Stepwise mutation of an antibody Fv against a YcfA family protein

The starting design is an antibody Fv modelled across the strands of a YcfA family protein, reaching a neighbouring helix. All structures and binding effects here are computed predictions, with no experimental measurement behind them.

Target sequence: MAKLPNPTGEELIAALQKIGFCVIRQKGSHVRMKHEDNRVVSIPVHAGKTIGKGLLLKILRDTDLSKDELLDILR

Starting design: VH: EVQLVQSGAEVKKPGESLKISCKGSGYNFLDNGIGWVRQMPGKGLEWMGLILPRFGIIEYSPSFQGQVTISADKSITTAYLQWSSLKASDTAMYYCARIEPEKGMLLASWGQGTLVTVSS VL: DIVMTQTPLSSPVTLGQPASISCRSSQSLVFQDGYIFLSWLQQRPGQPPRLLIYEGSKRFSGVPDRFSGSGAGTDFTLKISRVEAEDVGVYYCMQFDNRPFTFGGGTKVEIK

Structure prediction before any mutation:
Amino acid sequence: MAKLPNPTGEELIAALQKIGFCVIRQKGSHVRMKHEDNRVVSIPVHAGKTIGKGLLLKILRDTDLSKDELLDILR
Amino acid sequence: EVQLVQSGAEVKKPGESLKISCKGSGYNFLDNGIGWVRQMPGKGLEWMGLILPRFGIIEYSPSFQGQVTISADKSITTAYLQWSSLKASDTAMYYCARIEPEKGMLLASWGQGTLVTVSS
Amino acid sequence: DIVMTQTPLSSPVTLGQPASISCRSSQSLVFQDGYIFLSWLQQRPGQPPRLLIYEGSKRFSGVPDRFSGSGAGTDFTLKISRVEAEDVGVYYCMQFDNRPFTFGGGTKVEIK
């Protein structure tokens, strides 16, 4: 089993853009992204802070990504 | 009052570089984005891409990916559109537009345009 | 890419008469929560575009109430109830549901 990574919000947004998610809304520290297949995800961005493990797991569910797939797009 | 002021018209030759600017004022630059739109002479509008400066989010239309660079300087509330090597087919009017990201991606305010002419 | 098809290409109109502009998208622009990813822009001769209508039917600030937007799914309409001389220009629909954002080809409104 792949270990869960520790990306920042910015790194995760950049990674999700590689697989077709695009920003549809930005309010305060939150960025909402949508894929053309209508998957949506919200990413909190706080300068220099990594995404918490619980939230990252929710993001994996919302994006239908495995841990290995996430690691591949974060590279 | 919200204003987007673009740099002046440019006359260039193929192969030359160019960087045009869009300075925003009258709003919070970091809470808004800047989109770029091309209009070739006598033609309609084409989406080029955007920047959301707060988090450095940049998106390009596939037709413009690798053809232009979008950037911003937050300290002077200015966005840029840049070519490393212009082509005659780059002759067009280029608009910047302020994106209000809280209400979707609304192109709420527009710059006056920068005419770029590229000819031998 | 989402294709946006506008009709007519040109709409000559007598002053004071209505104008109606159609925009059709190659796929639905209505999200599952009812949000509509469709805007209408106006470009007067020699001027930059300006936003008229967002979310399919909402008038942007400063837009006269003679402009109205309607539609859902893939079919959208911009109406000008009584065309004035200042309404001459090209009207574009625009979608921002999927990237790239795409525009209709434009509809020229002119006084005949």
């Amino acid at each position: 089993m792949a270990k869960l990574p520790n990306p920042t919000g910015e790194e995760l947004i950049a990674a999700l853009q590689k697989i077709g998610f695009c920003v549809i809304r930005q309010k305060g520290s939150h960025v909402r992204m949508k894929h053309e297949d209508n998957r949506v995800v919200s990413i909190p961005v706080h300068a220099g802070k990594t995404i918490g493990k619980g939230l990252l797991l929710k993001i994996l569910r919302d994006t239908d990504l495995s841990k290995d797939e996430l690691l591949d797009i974060l590279r | 009052e919200v204003q987007l002021v673009q740099s002046g018209a440019e006359v260039k030759k193929p192969g030359e570089s160019l960087k045009i600017s869009c300075k925003g004022s009258g709003y919070n630059f970091l809470d808004n984005g800047i989109g770029w739109v091309r209009q070739m002479p006598g033609k309609g509008l084409e989406w080029m891409g955007l920047i959301l400066p707060r988090f450095g989010i940049i998106e390009y239309s596939p037709s413009f990916q690798g053809q232009v660079t979008i950037s911003a300087d937050k300290s002077i509330t200015t966005a840029y559109l840049q070519w490393s090597s212009l082509k005659a087919s780059d002759t067009a009017m280029y608009y910047c537009a302020r994106i209000e990201p809280e209400k979707g991606m609304l192109l709420a305010s527009w710059g006056q345009g920068t005419l770029v002419t590229v000819s031998s | 890419d989402i294709v946006m098809t506008q009709t007519p290409l040109s709409s000559p109109v007598t002053l004071g008469q209505p104008a109606s502009i159609s925009c059709r998208s190659s796929q639905s622009l209505v999200f599952q929560d009812g949000y509509i990813f469709l805007s209408w822009l106006q470009q007067r001769p020699g001027q930059p575009p300006r936003l008229l209508i967002y979310e399919g039917s909402k008038r942007f600030s400063g837009v006269p109430d003679r402009f109205s937007g309607s539609g859902a799914g893939t079919d959208f309409t911009l109406k000008i109830s009584r065309v004035e001389a200042e309404d001459v220009g090209v009207y574009y629909c625009m979608q921002f549901d999927n990237r790239p954002f795409t525009f209709g080809g434009g509809t020229k409104v002119e006084i005949k």

Residues are numbered sequentially along each chain, and the binder's are marked VH or VL. CDR-H2 lays hydrophobic side chains on target Ile13, Val23, Val31 and Val45, while CDR-H3 runs beside target Ile24 to Lys27. CDR-L1 and CDR-L3 flank target Lys34, and CDR-L3 also reaches target Cys22 and Val23. This design is the first running best.

1. VH Phe55Ser removes a CDR-H2 ring that rests on target Gln26, Ser29, Val31 and Val45. The mutation is predicted to destabilize the complex greatly. No reliable pose emerges, but serine is probably too small and polar to cover the two valines.

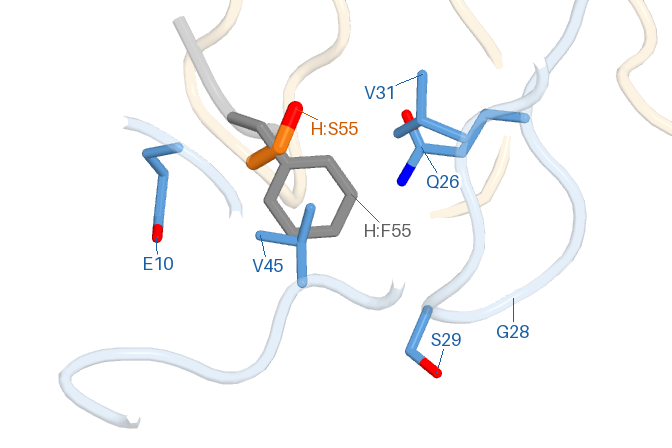
VH Phe55Ser, with the old side chain in gray, the new one in orange, and target residues including Gln26, Val31 and Val45 in blue. Each close-up shows one of several predicted models, with close polar atoms joined by dashes; a bond that most other predictions lack is treated as absent in the text.

2. VL Phe31Tyr adds a hydroxyl to the CDR-L1 ring lying against target Lys34, Asn38 and Val40. The variant underperforms in silico. Its placement is uncertain, and the hydroxyl may lack either room or a hydrogen-bond partner.

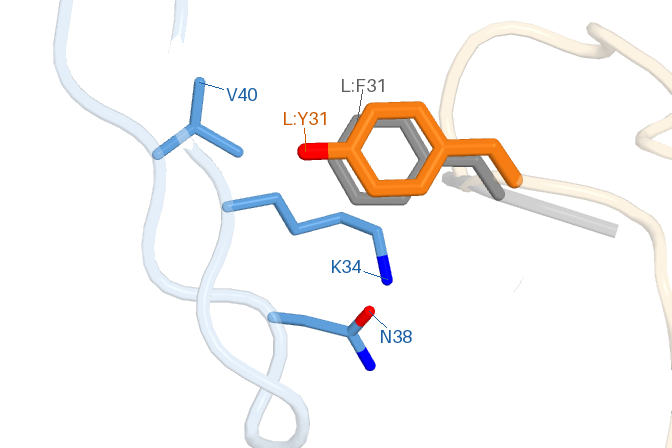
VL Phe31Tyr beside target Lys34, Asn38 and Val40.

3. VH Ile57Gln puts an amide where CDR-H2 touches target Ile13, Val23 and Val31. The predicted effect is strongly negative. The model cannot place this variant confidently; burying a polar group among aliphatic side chains is a likely cost.

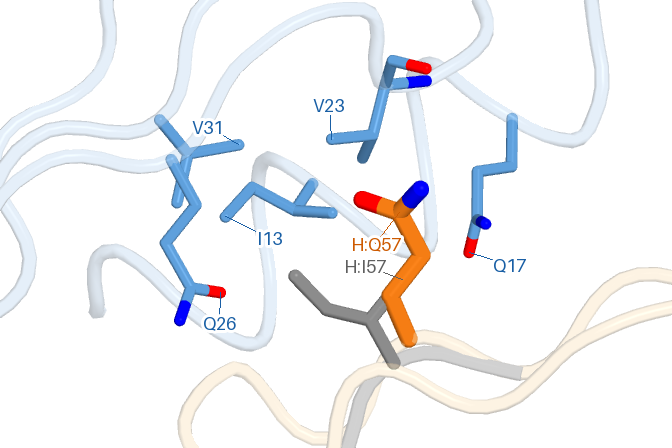
VH Ile57Gln overlaid on the earlier design's pose, near target Ile13, Val23 and Val31.

4. VH Phe55Pro exchanges the ring on target Gln26, Ser29, Val31 and Val45 for a compact, rigid residue. The result is a poorer predicted binder, with no dependable pose. Although nonpolar, proline presumably lacks the reach of phenylalanine.

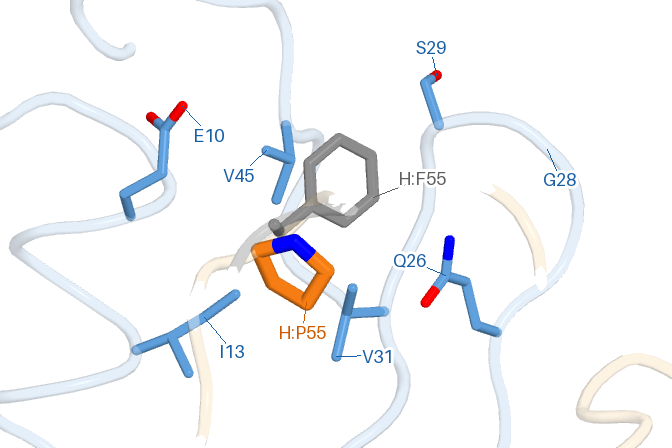
VH Phe55Pro with target Gln26, Ser29, Val31 and Val45.

5. VH Pro101Met alters a CDR-H3 residue that leans on target Gln26 and shares a backbone-to-backbone hydrogen bond with it. This step is predicted to stabilize the complex and becomes the running best. Methionine keeps both interactions and also touches target Arg25. Elsewhere, the VH Leu30 backbone gains a hydrogen bond to target Gln26, while VH Ile57 loses contact with target Val31. The longer side chain or a freer backbone may account for the gain.

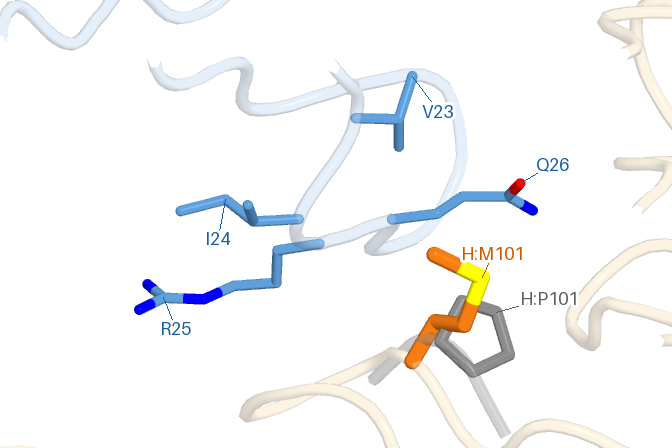
VH Pro101Met alongside target Val23, Ile24, Arg25 and Gln26.

6. VH Glu59Ile replaces a CDR-H2 carboxylate that hydrogen-bonds to the backbone of target Val23. By the score it is far inferior to the running best. The pose is unresolved, but an isoleucine side chain cannot make that bond and could leave a target backbone group buried without a partner.

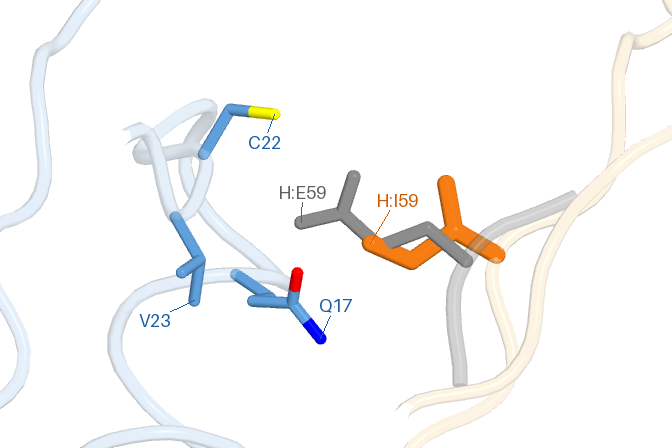
VH Glu59Ile near target Gln17, Cys22 and Val23.

7. VL Arg99Met changes the CDR-L3 residue that lies on target Cys22 and hydrogen-bonds to the target Val23 backbone. It underperforms by a wide margin in silico and yields no trustworthy pose. Methionine retains much of the length, suggesting that the guanidinium group is what is missed.

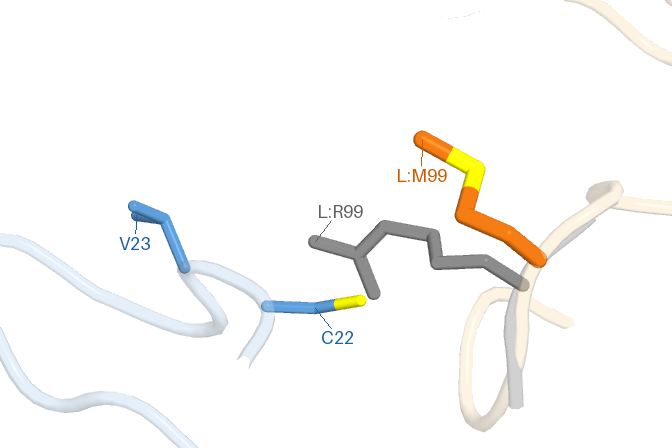
VL Arg99Met next to target Cys22 and Val23.

8. VL Arg99Phe substitutes an aromatic ring for the same arginine at target Cys22 and Val23. This is a much poorer predicted binder, again without a settled placement. Both replacements suggest that hydrophobic bulk cannot make up for arginine's hydrogen bonding or charge.

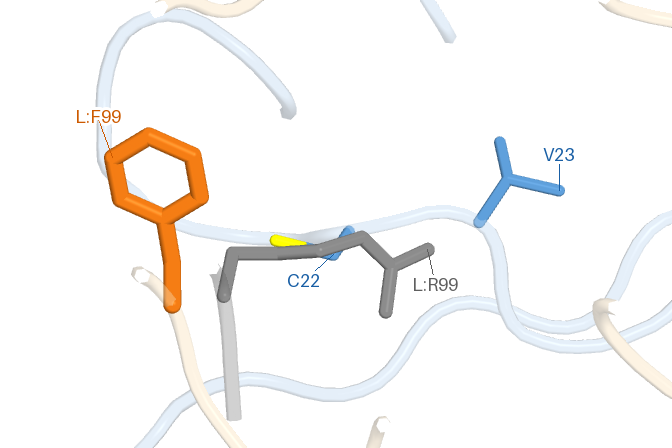
VL Arg99Phe next to target Cys22 and Val23.

9. VH Ile57Phe enlarges a side chain that, in the running best, contacts target Ile13. A large destabilization of the complex is predicted, and the geometry is uncertain. Together with the glutamine result, this hints that the site needs a particular size and shape as well as nonpolar character.

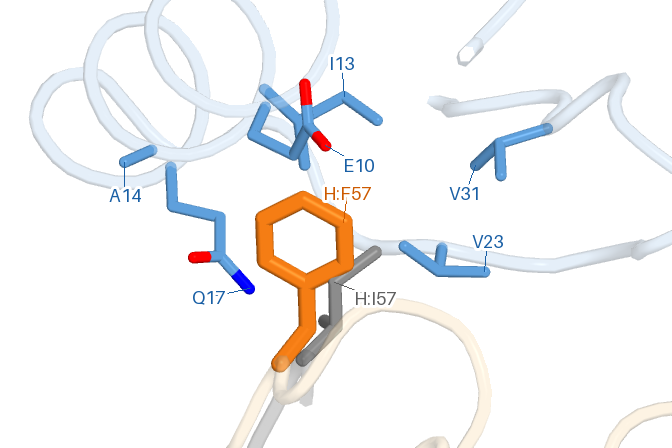
VH Ile57Phe among target Ile13, Gln17, Val23 and Val31.

10. VH Phe55Gln swaps the ring covering target Gln26, Ser29, Val31 and Val45 for a flexible polar chain. The variant is greatly inferior by the score and cannot be reliably positioned. Glutamine is longer than serine, but apparently no substitute for a broad hydrophobic face.

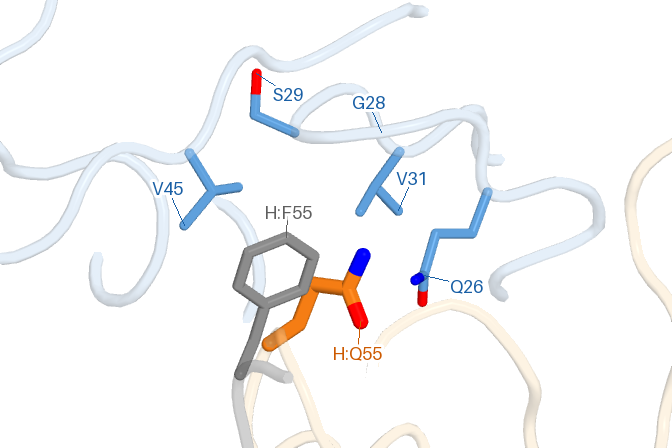
VH Phe55Gln overlaid on the earlier design's pose, with target Gln26, Ser29, Val31 and Val45.

11. VH Phe55Pro recurs, now alongside VH Met101, removing the same ring from target Gln26, Ser29, Val31 and Val45. This time the predicted effect is strongly negative, with no convincing pose. Loss of aromatic packing is the simplest explanation for all three substitutions at this position.

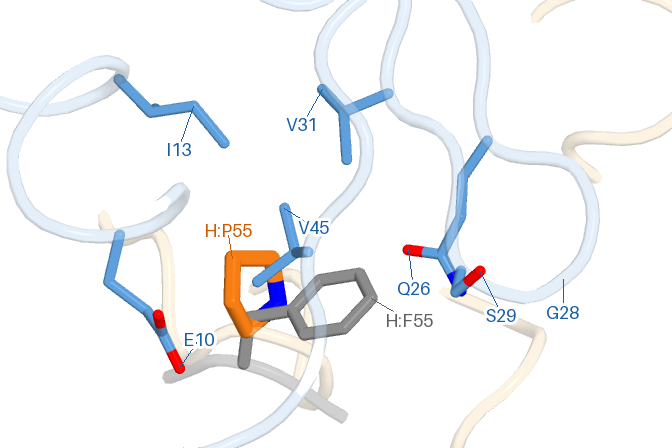
VH Phe55Pro overlaid on the earlier design's pose, near target Ile13, Gln26, Val31 and Val45.

12. VH Glu102Gln neutralizes a CDR-H3 residue that sits against target Lys27 and forms a salt bridge with it. The mutation gives a far poorer predicted binder. Its contacts cannot be assigned with confidence, but since the shape hardly changes, the lost charge is the probable cause.

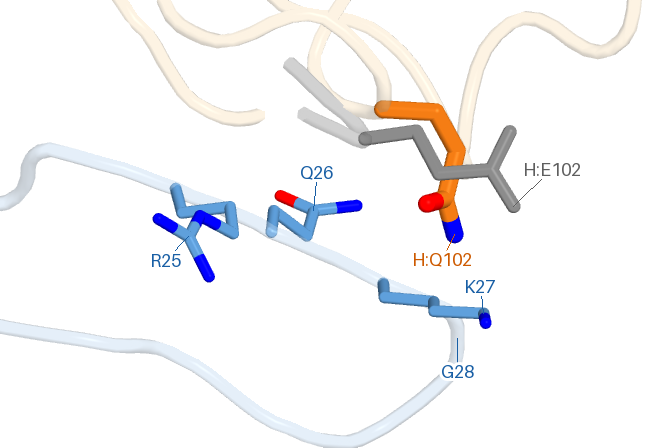
VH Glu102Gln overlaid on the earlier design's pose, beside target Arg25, Gln26 and Lys27.

13. VL Tyr35Glu introduces an acid at a CDR-L1 position with no persistent target contact. In silico it far outperforms the running best and takes its place. The glutamate forms salt bridges with target Arg25 and Arg32, so charge complementarity probably drives the gain. CDR-H2 contacts also change: VH Arg54 gains packing and a salt bridge with target Glu10, and VH Phe55 trades target Gln26 and Ser29 for that same Glu10.

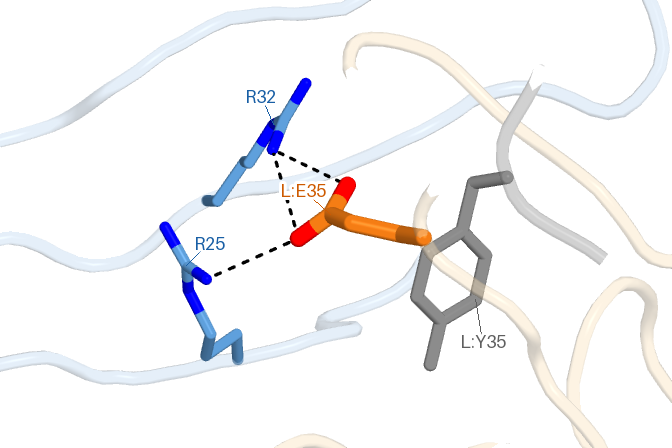
VL Tyr35Glu with target Arg25 and Arg32.

14. VL Asp97Leu replaces a CDR-L3 residue that holds target Lys34 through a salt bridge and a backbone hydrogen bond. The predicted effect is positive, and the mutation is carried forward. Leucine gives up those bonds and nestles against the lysine, plausibly along its aliphatic stem. VL Asp33 also gains a salt bridge with target Arg32, and VL Phe37 meets target Ile24, so some of the benefit may be indirect.

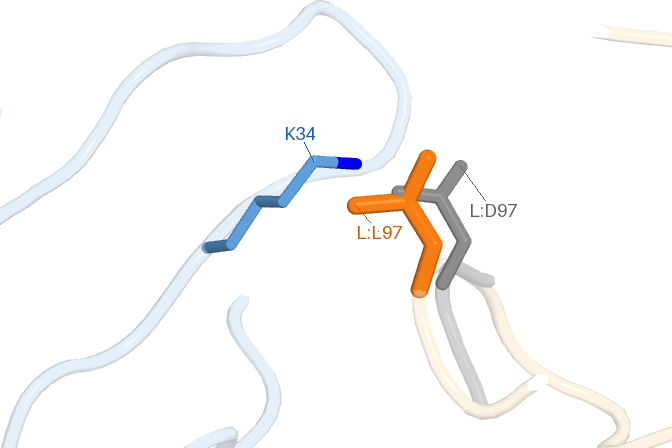
VL Asp97Leu beside target Lys34.

15. VL Gly56Ala adds a methyl group to a CDR-L2 residue that makes no regular contact with the target. Predicted binding is essentially unchanged, and the running best keeps glycine. Alanine makes no regular contact either, which probably explains the neutral result.

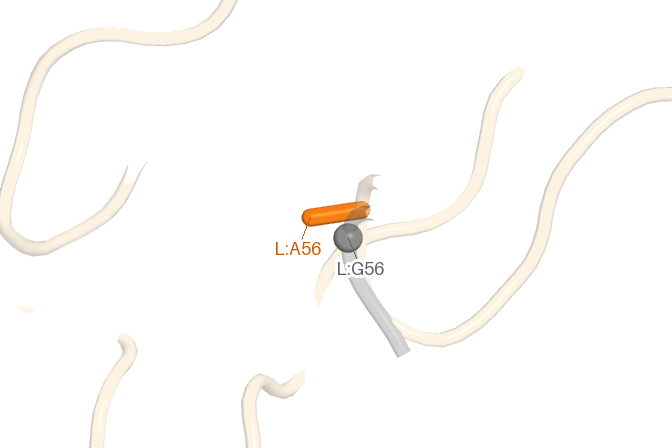
VL Gly56Ala, with no target residue near enough to be drawn.

16. VH Gly104Trp places a large ring where CDR-H3 only grazes target Ile24 and Arg25. The variant is inferior by the score. Tryptophan does press against both residues, but the salt bridges from VL Asp33 to target Arg32 and from VL Glu35 to target Arg25 disappear, as does the contact of VL Phe37 with target Ile24. The ring seems to displace more than it contributes.

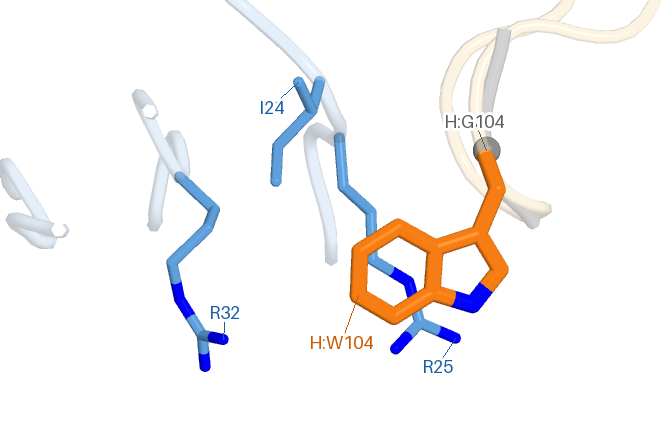
VH Gly104Trp near target Ile24, Arg25 and Arg32.

17. VH Lys103Glu reverses the charge of a CDR-H3 residue that just brushes target Arg25. The change is predicted to destabilize the complex and is not kept. Glutamate forms no lasting target contact despite the nearby arginine, and the contacts do not explain the decline.

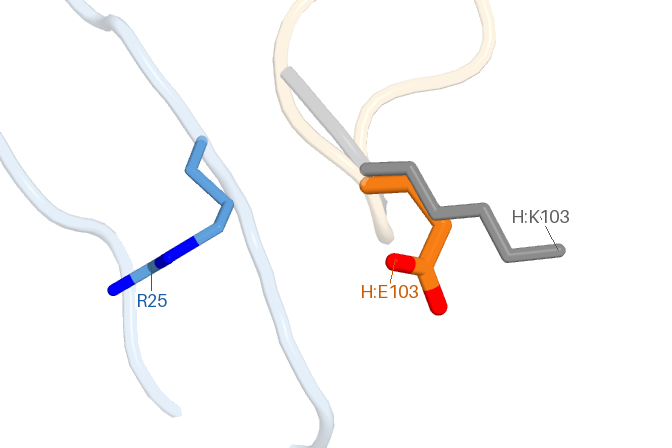
VH Lys103Glu with target Arg25.

The overall best design combines VH Pro101Met, VL Tyr35Glu and VL Asp97Leu. It is a far better predicted binder than the start, and its interface is modelled with confidence.

Final design: VH: EVQLVQSGAEVKKPGESLKISCKGSGYNFLDNGIGWVRQMPGKGLEWMGLILPRFGIIEYSPSFQGQVTISADKSITTAYLQWSSLKASDTAMYYCARIEMEKGMLLASWGQGTLVTVSS VL: DIVMTQTPLSSPVTLGQPASISCRSSQSLVFQDGEIFLSWLQQRPGQPPRLLIYEGSKRFSGVPDRFSGSGAGTDFTLKISRVEAEDVGVYYCMQFLNRPFTFGGGTKVEIK

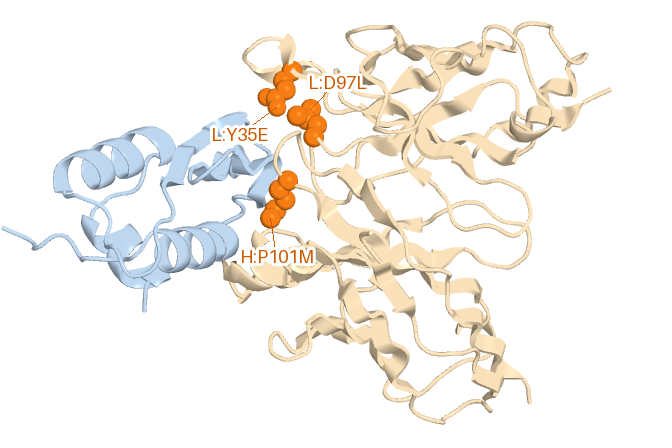
The whole final complex, with the target in pale blue, the binder in pale orange, and the side chains that differ from the start as orange spheres.

Against this target, the predictions favor hydrophobic CDR-H2 residues where helix meets strands: phenylalanine at VH 55 over target Ile13, Val31 and Val45, and isoleucine at VH 57, which ends up against target Gln17. They also favor phenylalanine at VL 31 and leucine at VL 97 around target Lys34, and methionine at VH 101 with its backbone bonded to target Gln26.

Among charged residues, they favor glutamate at VL 35, which pairs with target Arg25 and Arg32 alongside VL Glu55 and VL Asp33, and arginine at VL 99 to bond with the target Val23 backbone. VH Glu59 and VH Glu102 are also preferred over the replacements tried, although neither keeps a steady contact in the final model. The predictions argue against removing these charges, making the hydrophobic positions more polar, putting proline at VH 55, adding large rings at VH 57 or VH 104, and placing an acid at VH 103.